Editing a nanobody against a DUF924 domain-containing protein

This site on a DUF924 domain-containing protein from Colwelliaceae poses a problem of mixed chemistry: greasy side chains lie among charged and polar ones, across helices and loops. A binder must cover the greasy surface without burying polar groups that then lack partners. Every structure and outcome here is computed, and none is measured.

Target sequence: MDKNINVIIDFWFGKIEQELSAAKKNQLWYLSTAQDDATITRQFEHLYERALQGQLNCWSETAKGTMALIIVLDQLPRNMYRGTDKAFKSDHLALQYCLLGLAKGYDKQLSLVERSFFYHPLEHAEDINMQQRCVVEFQRLQQEYQGEKQRQFIRSSLEFAKLHLDIIEQFGRFPYRNQVLGRVSTAEEIEFIEKGVNFGQTRN

Starting nanobody: QVQLQESGGGLVQPGGSLRLSCAASGDINTFRTTGWYRQSPGKQRELVATIANFEVIIHVYSVKGRFTISRENAKNAWYLQMNSLKPEDTGVYYCHAVYTRDFESWGQGTQVTVSS

A model of the two together, with the target as the first chain:
Amino acid sequence: MDKNINVIIDFWFGKIEQELSAAKKNQLWYLSTAQDDATITRQFEHLYERALQGQLNCWSETAKGTMALIIVLDQLPRNMYRGTDKAFKSDHLALQYCLLGLAKGYDKQLSLVERSFFYHPLEHAEDINMQQRCVVEFQRLQQEYQGEKQRQFIRSSLEFAKLHLDIIEQFGRFPYRNQVLGRVSTAEEIEFIEKGVNFGQTRN
Amino acid sequence: QVQLQESGGGLVQPGGSLRLSCAASGDINTFRTTGWYRQSPGKQRELVATIANFEVIIHVYSVKGRFTISRENAKNAWYLQMNSLKPEDTGVYYCHAVYTRDFESWGQGTQVTVSS
Repeated sequence: MDKNINVIIDFWFGKIEQELSAAKKNQLWYLSTAQDDATITRQFEHLYERALQGQLNCWSETAKGTMALIIVLDQLPRNMYRGTDKAFKSDHLALQYCLLGLAKGYDKQLSLVERSFFYHPLEHAEDINMQQRCVVEFQRLQQEYQGEKQRQFIRSSLEFAKLHLDIIEQFGRFPYRNQVLGRVSTAEEIEFIEKGVNFGQTRN
Repeated sequence: QVQLQESGGGLVQPGGSLRLSCAASGDINTFRTTGWYRQSPGKQRELVATIANFEVIIHVYSVKGRFTISRENAKNAWYLQMNSLKPEDTGVYYCHAVYTRDFESWGQGTQVTVSS
């Protein structure tokens, strides 16, 4: 297939051992620098543009190709277009590839760490049904893996999925996106943003 | 934004110690990462230390063995213990937390000055 699929997978996940990426990949995923963002833009923005234009749709014929499409459309825009509405512009397309892949069982052909990102378009959707689906998928993973680190990773992922569901149950949308998307926040959303994760304690 | 408040900065002589604290307004168990950045005069902000997935990472080689990061979930706080301080450690230190890839928070910063 297209060698760019493996380039994207190797870039995002690195070497996968015992179903997981190295712990240092958390730096790329959650603590990326301006240099990381510039590297991502330089290396992958042309593929992102092709994906937007439908030119990479044939990648969706395999589990790995679908995983690469999800990374390109769901994850990389958050680096390339950080702080702008463009960061979220392709989320709906990533969700479509995610749902297609789920219907074909593609996630089950992937490692645990890849599967977790395969489900992220569900977690990112401002849609209660997608949020509920995300929780179900992580609940299923709890029964499929026995390693201590694997189970800890799944438990953490499930907790974050539940927190996202709680936000959508409460507000119907992610309030921390409002400013970037030009959406007027309600008083409750302003309080949520200013007090942070207080919603978890309120919704017990 | 999640409210983060630093404390513990100040003026200290070379070889001295300071303990920085970050207090969060929410439950820090819901954060994917908690950590500290610093910005030295005339330089860009750099990541110093983080806790993610129960792992501690010291990101600046020159502070290994001198700085320790820890957190107290019950107090919604995390700390940077800075020992054997050097003038090169002078800067504004910011606590930082990531909830999601879409949502992170910064403290306003606390000044650390190491000079005789």

Numbering is sequential along each chain, not by an antibody scheme. Residues belong to the nanobody unless assigned to the target. Each candidate is made from the baseline, the best design so far, and compared with it.

1. Does Y99D+D102E bind more tightly or more loosely than the starting design? Far more loosely, the prediction says. In the baseline's CDR3, Y99 rests on target L163 and V197, while D102 forms salt bridges with target R78 and R177. The candidate yields no reliable pose, so its contacts are unknown. A carboxylate may be poorly suited to that greasy patch, but neither edit is isolated.

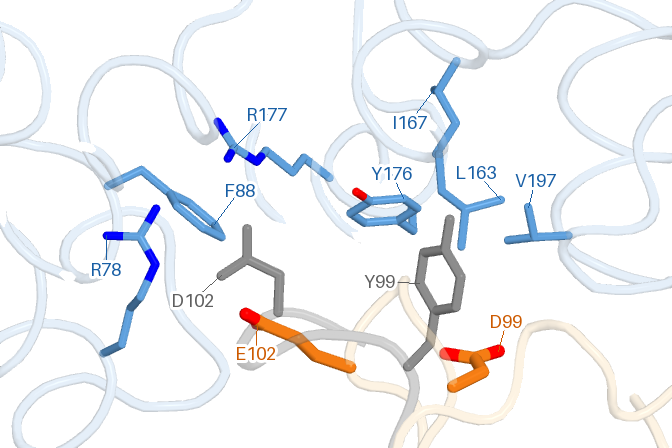
Y99D+D102E near target R78, L163, R177 and V197, with old side chains gray, new ones orange and target residues blue. These views use one predicted model apiece and draw its polar contacts as dashes; the text counts only contacts that most of the models share.

2. Could T30K+Y99F give a tighter hold? No, the predicted hold stays similar. In CDR1, K30 leans on target L163 as threonine does. F99 keeps a ring on L163, exchanging target V197 for I167, Y176 and F199, so the tyrosine hydroxyl seems dispensable. The baseline stays.

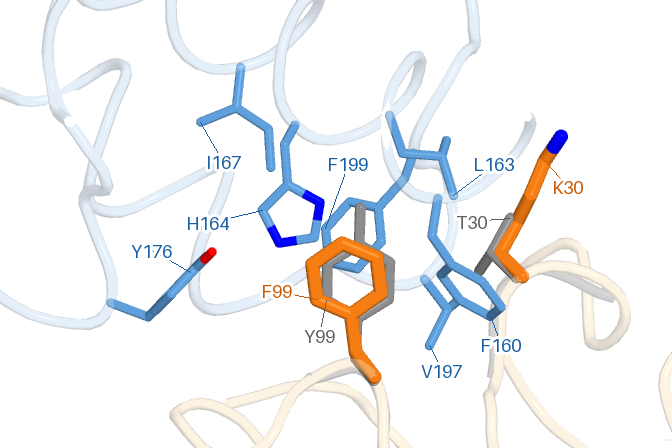
T30K+Y99F near target L163, I167, Y176 and F199.

3. Is D27Y+A52I worse at binding than the baseline? No, it is predicted to be better. D27 in CDR1 has no lasting contact, whereas Y27 lies against target V197 and N198 and makes a backbone-to-backbone hydrogen bond with target K195. In CDR2, A52 meets only target N26, while I52 also covers target Y30 and L31. Both larger side chains plausibly bury more surface, though the pose also shifts, taking Y99 off target L163 and V197. This becomes the baseline.

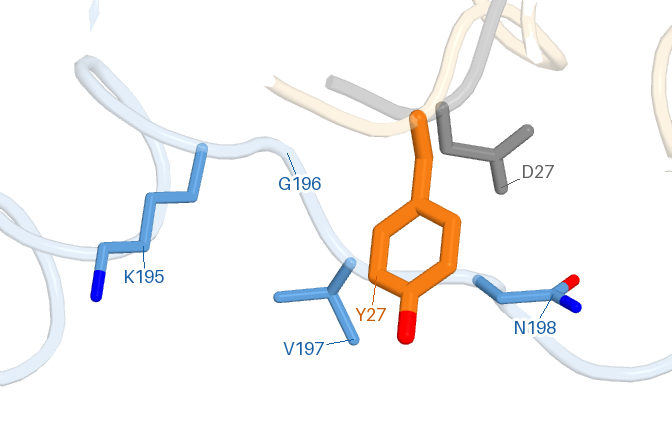
D27Y beside target K195, V197 and N198, with the old binder laid onto the new pose.

4. How does F31Y+Y99T affect the favorability of binding? It goes down in the model. CDR1 position 31 only grazes target F160 with either ring. Y99, now resting on target Y176, gives way to a threonine with no lasting contact, and N53 leaves target F160. Lost packing may explain why the candidate falls short.

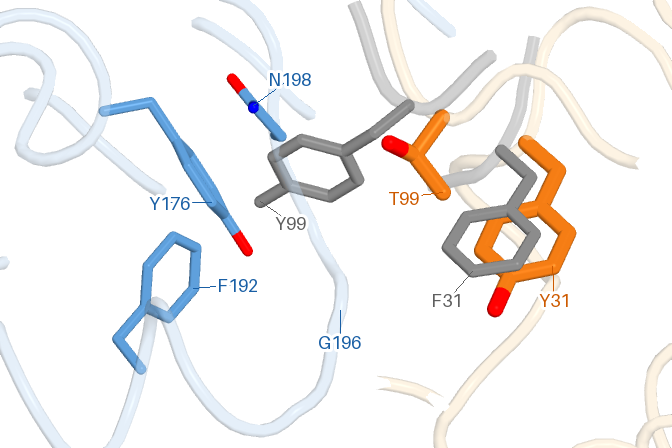
F31Y+Y99T with target Y176 and F192.

5. Should I expect T33I+R101F to leave binding intact, or change it? Expect a large change for the worse. In CDR1, I33 adds target Y30 to threonine's contact with target L31. In CDR3, R101 hydrogen-bonds to target Q75, N79 and the W29 backbone, which a phenylalanine side chain cannot do. F101 lands instead among target H164, I167, F174 and Y176, and Y27 loses its backbone bond.

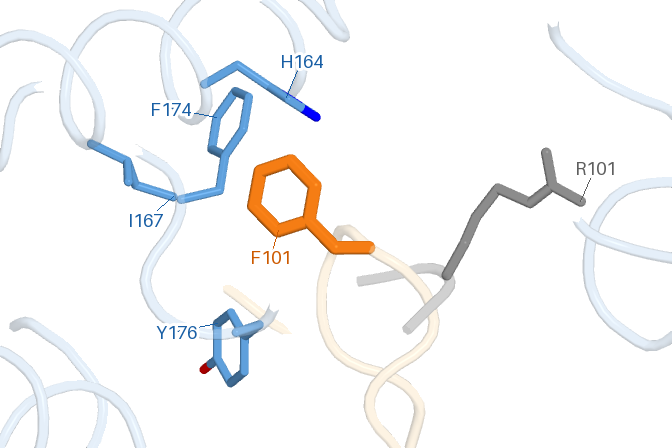
R101F with target H164, I167, F174 and Y176, the old binder laid onto the new pose.

6. Does T30D+D102E bind more tightly or more loosely? More loosely, as modelled. D102 now rests only on target F88, and the longer E102 reaches target R78 and R177 to form salt bridges. However, where T30 brushes target F160 and L163, D30 presses a charge against greasy target L163 and V197, and Y27 loses its backbone bond. Those costs may outweigh the ion pairs.

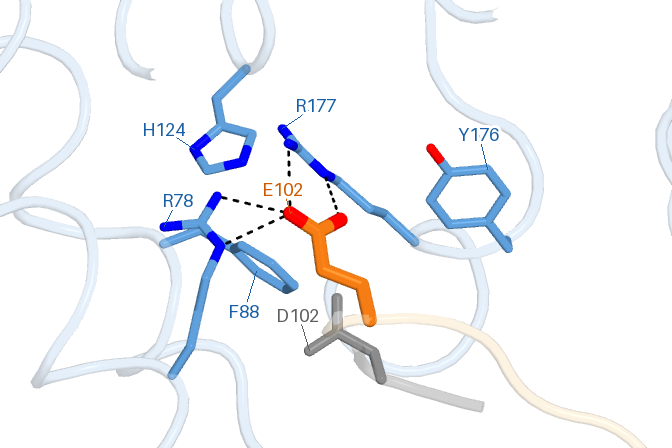
D102E with target R78, F88 and R177.

7. Could N29F+T30V tighten the hold? No, the computed hold is looser. Two light CDR1 contacts become firmer, with F29 on target K195 and G196, and V30 on target L163 and F199. Yet V2 leaves target K195, and Y27 loses both its backbone bond and target V197. The added bulk seems to displace existing contacts.

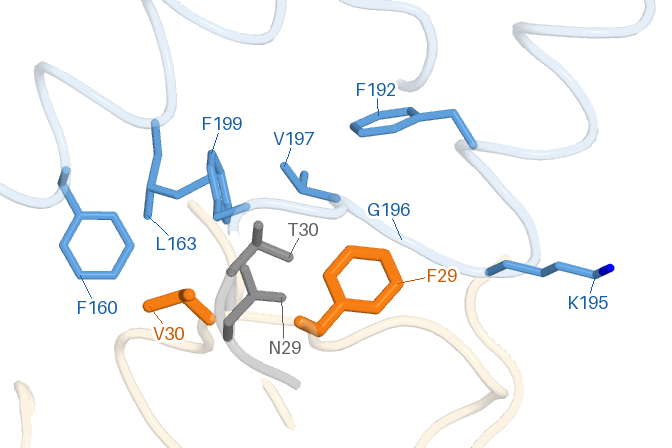
N29F+T30V near target L163, K195, G196 and F199.

8. Is N29S+N53Q worse at binding? Yes, it is predicted to be worse. S29 gives up asparagine's faint contacts. In CDR2, N53 has a backbone hydrogen bond with target S156 and lies on target F160, while the longer Q53 bonds to target Y30 instead. F54 slides off target E159 and F160, and Y27 loses its backbone bond, so the new bond apparently does not compensate.

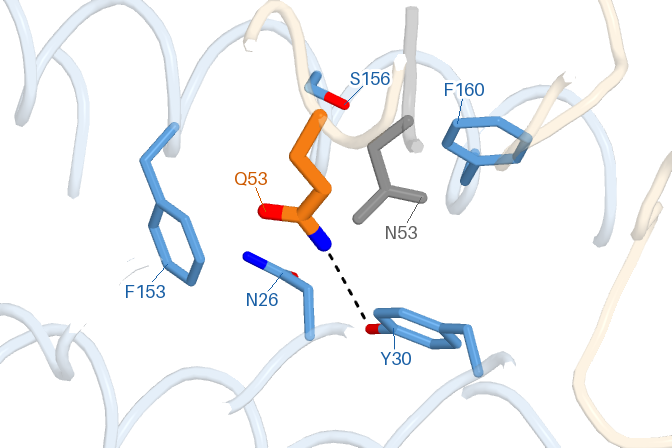
N53Q near target Y30, S156 and F160.

9. What does E55W+D102E do to the favorability of binding? It goes up, by prediction. In CDR2, E55 has a salt bridge with target R155. W55 surrenders it but spreads over target K149, Q152 and F153, a helix surface that plausibly suits a broad ring. E102 keeps target F88 and adds a salt bridge with target R78. The credit cannot be divided, and both edits enter the baseline.

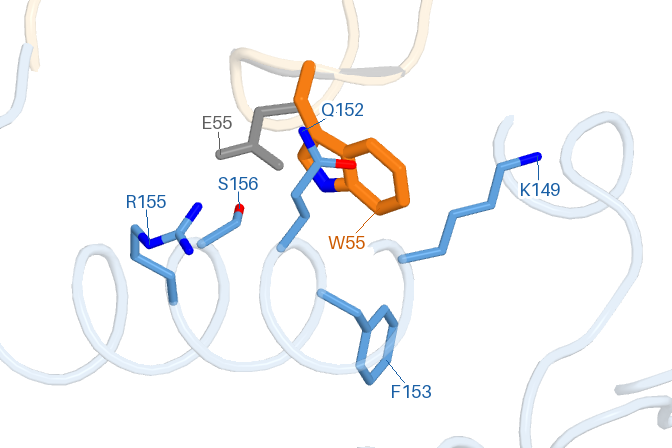
E55W near target K149, Q152, F153 and R155.

10. Would T33M+E102Y preserve binding or alter it? The model has it altered greatly, for the worse. The baseline's T33 sits against target Y30 and L31, and E102 pairs with target R78. No trustworthy pose emerges for the candidate, so crowding at 33 and the missing charge at 102 remain only possible explanations.

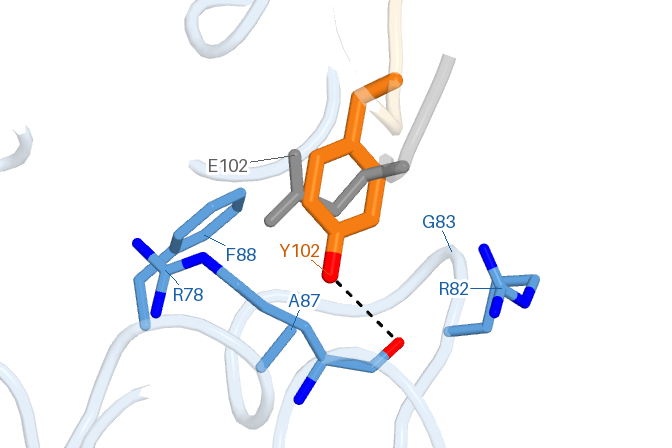
E102Y near target R78, R82 and F88.

11. Is binding tighter or looser with I58L+F103Y? Tighter, according to the prediction. In CDR2, I58 meets target Q27, and the differently branched L58 also reaches target A23 and K24. In CDR3, F103 lies on target F88, Y176 and V180. Y103 keeps only Y176 but hydrogen-bonds to its backbone, probably through the added hydroxyl. Framework V2 also gains a backbone bond with target E194. This candidate becomes the baseline.

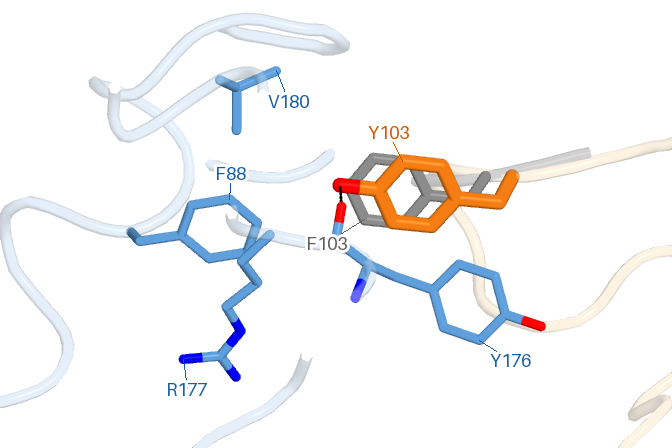
F103Y near target F88, Y176 and V180.

12. Could N53S+Y99F strengthen the hold? No, the modelled hold is much the same. S53 trades asparagine's contacts with target S156 and F160 for glancing ones, while F99 adds target I167 to its Y176 contact. Gains and losses may cancel, and the baseline stays.

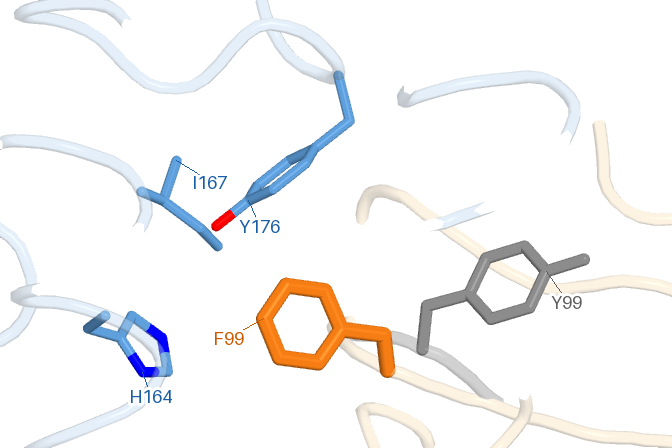
Y99F with target H164, I167 and Y176.

13. Does T33A+T34L bind worse than the baseline? No, they are predicted to be comparable. A33 still touches target L31, and neighboring position 34 makes no lasting contact as either threonine or leucine. A small side chain appears sufficient at 33, but neither edit is kept.

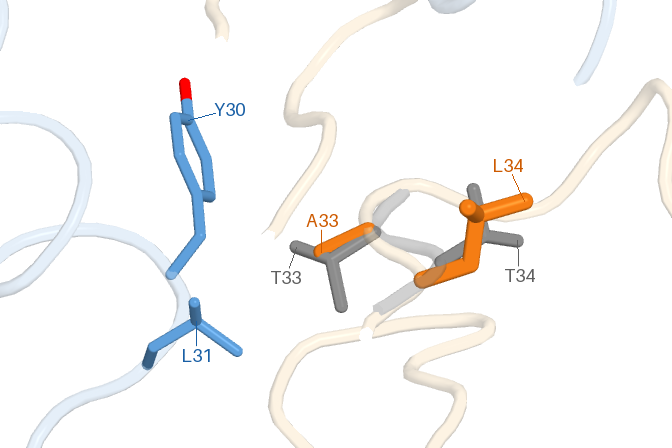
T33A+T34L near target Y30 and L31.

14. How does the favorability of binding respond to T30R+T33A? It is essentially unaffected in the calculation. R30 leaves threonine's place on target L163 to hydrogen-bond with target Y176 and the backbones of F192 and I193, while A33 stays on target L31. V2 loses target E194 and K195, which may offset the new bonds.

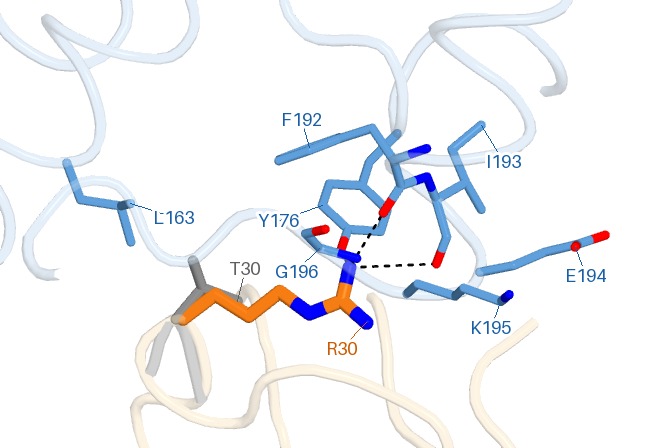
T30R near target L163, Y176, F192 and I193.

15. Should I expect V56N+R101L to leave binding as it is? No, expect it to become much worse. In CDR2, V56 rests on target N26, which N56 only skims. L101 stays against target Y30 and R78 but cannot make arginine's hydrogen bonds to target W29, Q75 and N79. Leaving that polar pocket without partners is a plausible cost, though V56N may contribute.

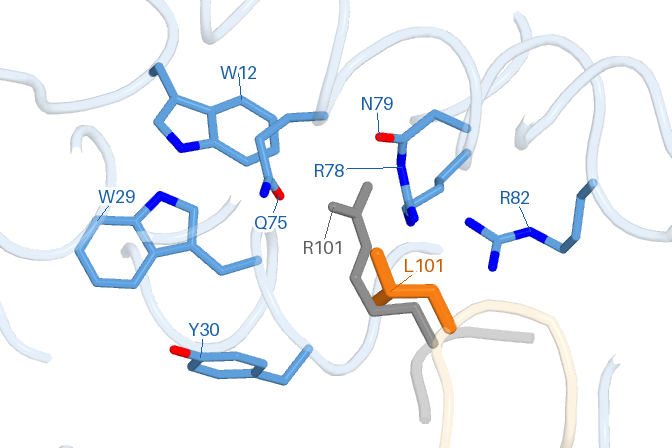
R101L among target W29, Y30, Q75, R78 and N79.

16. Does G26I+F31M make binding tighter or looser? Looser, the model suggests. In CDR1, G26 hardly meets target K195, whereas I26 presses on target K195 and G196. M31 grazes target F160 just as phenylalanine does. Both V2 and Y27 lose their backbone bonds, perhaps because glycine's small size lets the chains approach closely.

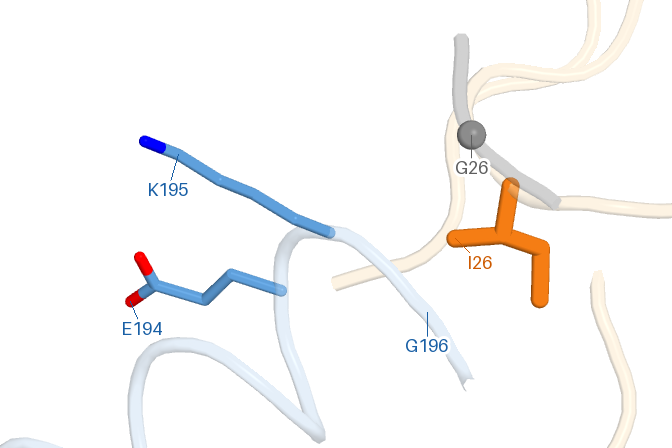
G26I beside target E194, K195 and G196.

17. Could Y27D+F54D give a firmer hold? No, a looser one is predicted. D27 loses tyrosine's backbone bond with target K195 and its packing along target G196, V197 and N198. D54 abandons phenylalanine's place on target E159 and F160, where a negative charge would likely be unwelcome. Both aspartates make only glancing contact.

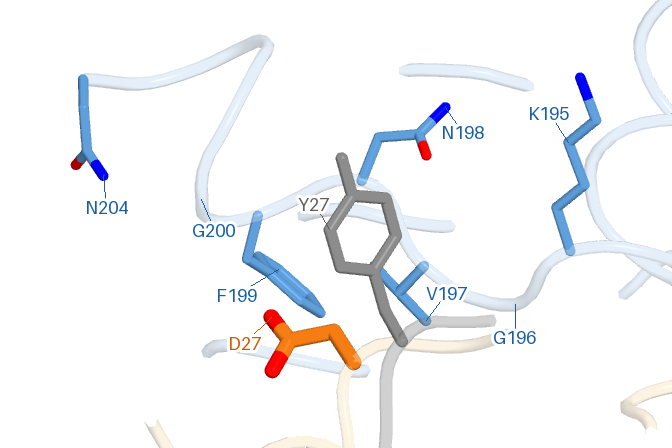
Y27D near target K195, G196, V197 and N198.

18. Is Y99F+R101Y a worse binder than the baseline? No, the two come out comparable in the prediction. F99 loses its contact with target Y176. Y101 leaves arginine's pocket and its hydrogen bonds for target Y176 and F192, while T100 gains target F160 and H164. This alternative packing may compensate, though the contacts do not explain why candidate 5, which also moves a ring there, fares so differently.

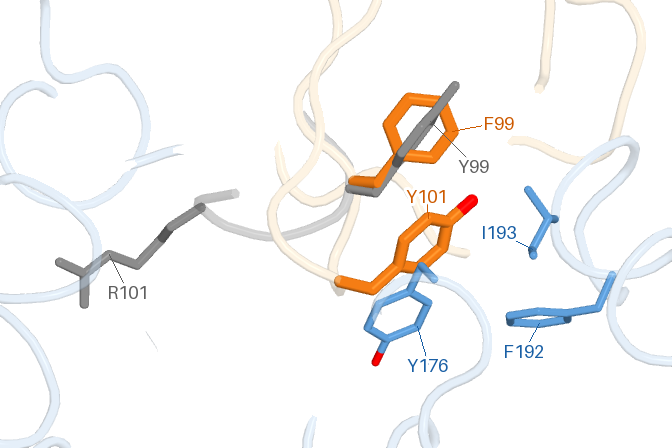
Y99F+R101Y near target Y176, F192 and I193, with the old binder laid onto the new pose.

The best design is candidate 11, carrying D27Y+A52I+E55W+I58L+D102E+F103Y. It has a confidently modelled interface and is predicted to bind far better than the start.

Final nanobody: QVQLQESGGGLVQPGGSLRLSCAASGYINTFRTTGWYRQSPGKQRELVATIINFWVILHVYSVKGRFTISRENAKNAWYLQMNSLKPEDTGVYYCHAVYTREYESWGQGTQVTVSS

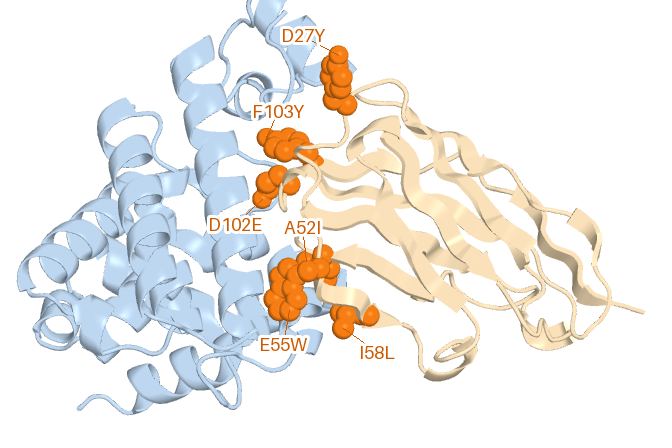
The final complex, with the target pale blue, the binder pale orange and side chains that differ from the start as orange spheres.

What does this target want from a binder? Paired edits limit certainty, but the predictions favor tyrosine at 27 along the target's K195 to N198 loop, with the backbone bonds of V2 and Y27 preserved. In CDR2 they favor aliphatic side chains at 52 and 58, against the target's A23 to L31 stretch, and aromatic ones at 54 and 55, against its K149 to F160 stretch.

In CDR3 they favor a ring at 99 and tyrosine at 103, both on target Y176. Glutamate at 102 rests on target F88, though its salt bridge does not persist in the final model. Arginine at 101 supplies hydrogen bonds to target W29, Q75 and N79, and only the candidate with tyrosine there does comparably without it.

The predictions tolerate lysine or arginine at 30 and alanine at 33. They disfavor candidates with bulky residues at 26, 29 or 33, or aspartate at 27, 30, 54 or 99, and they give little reward for new contacts that displace existing ones.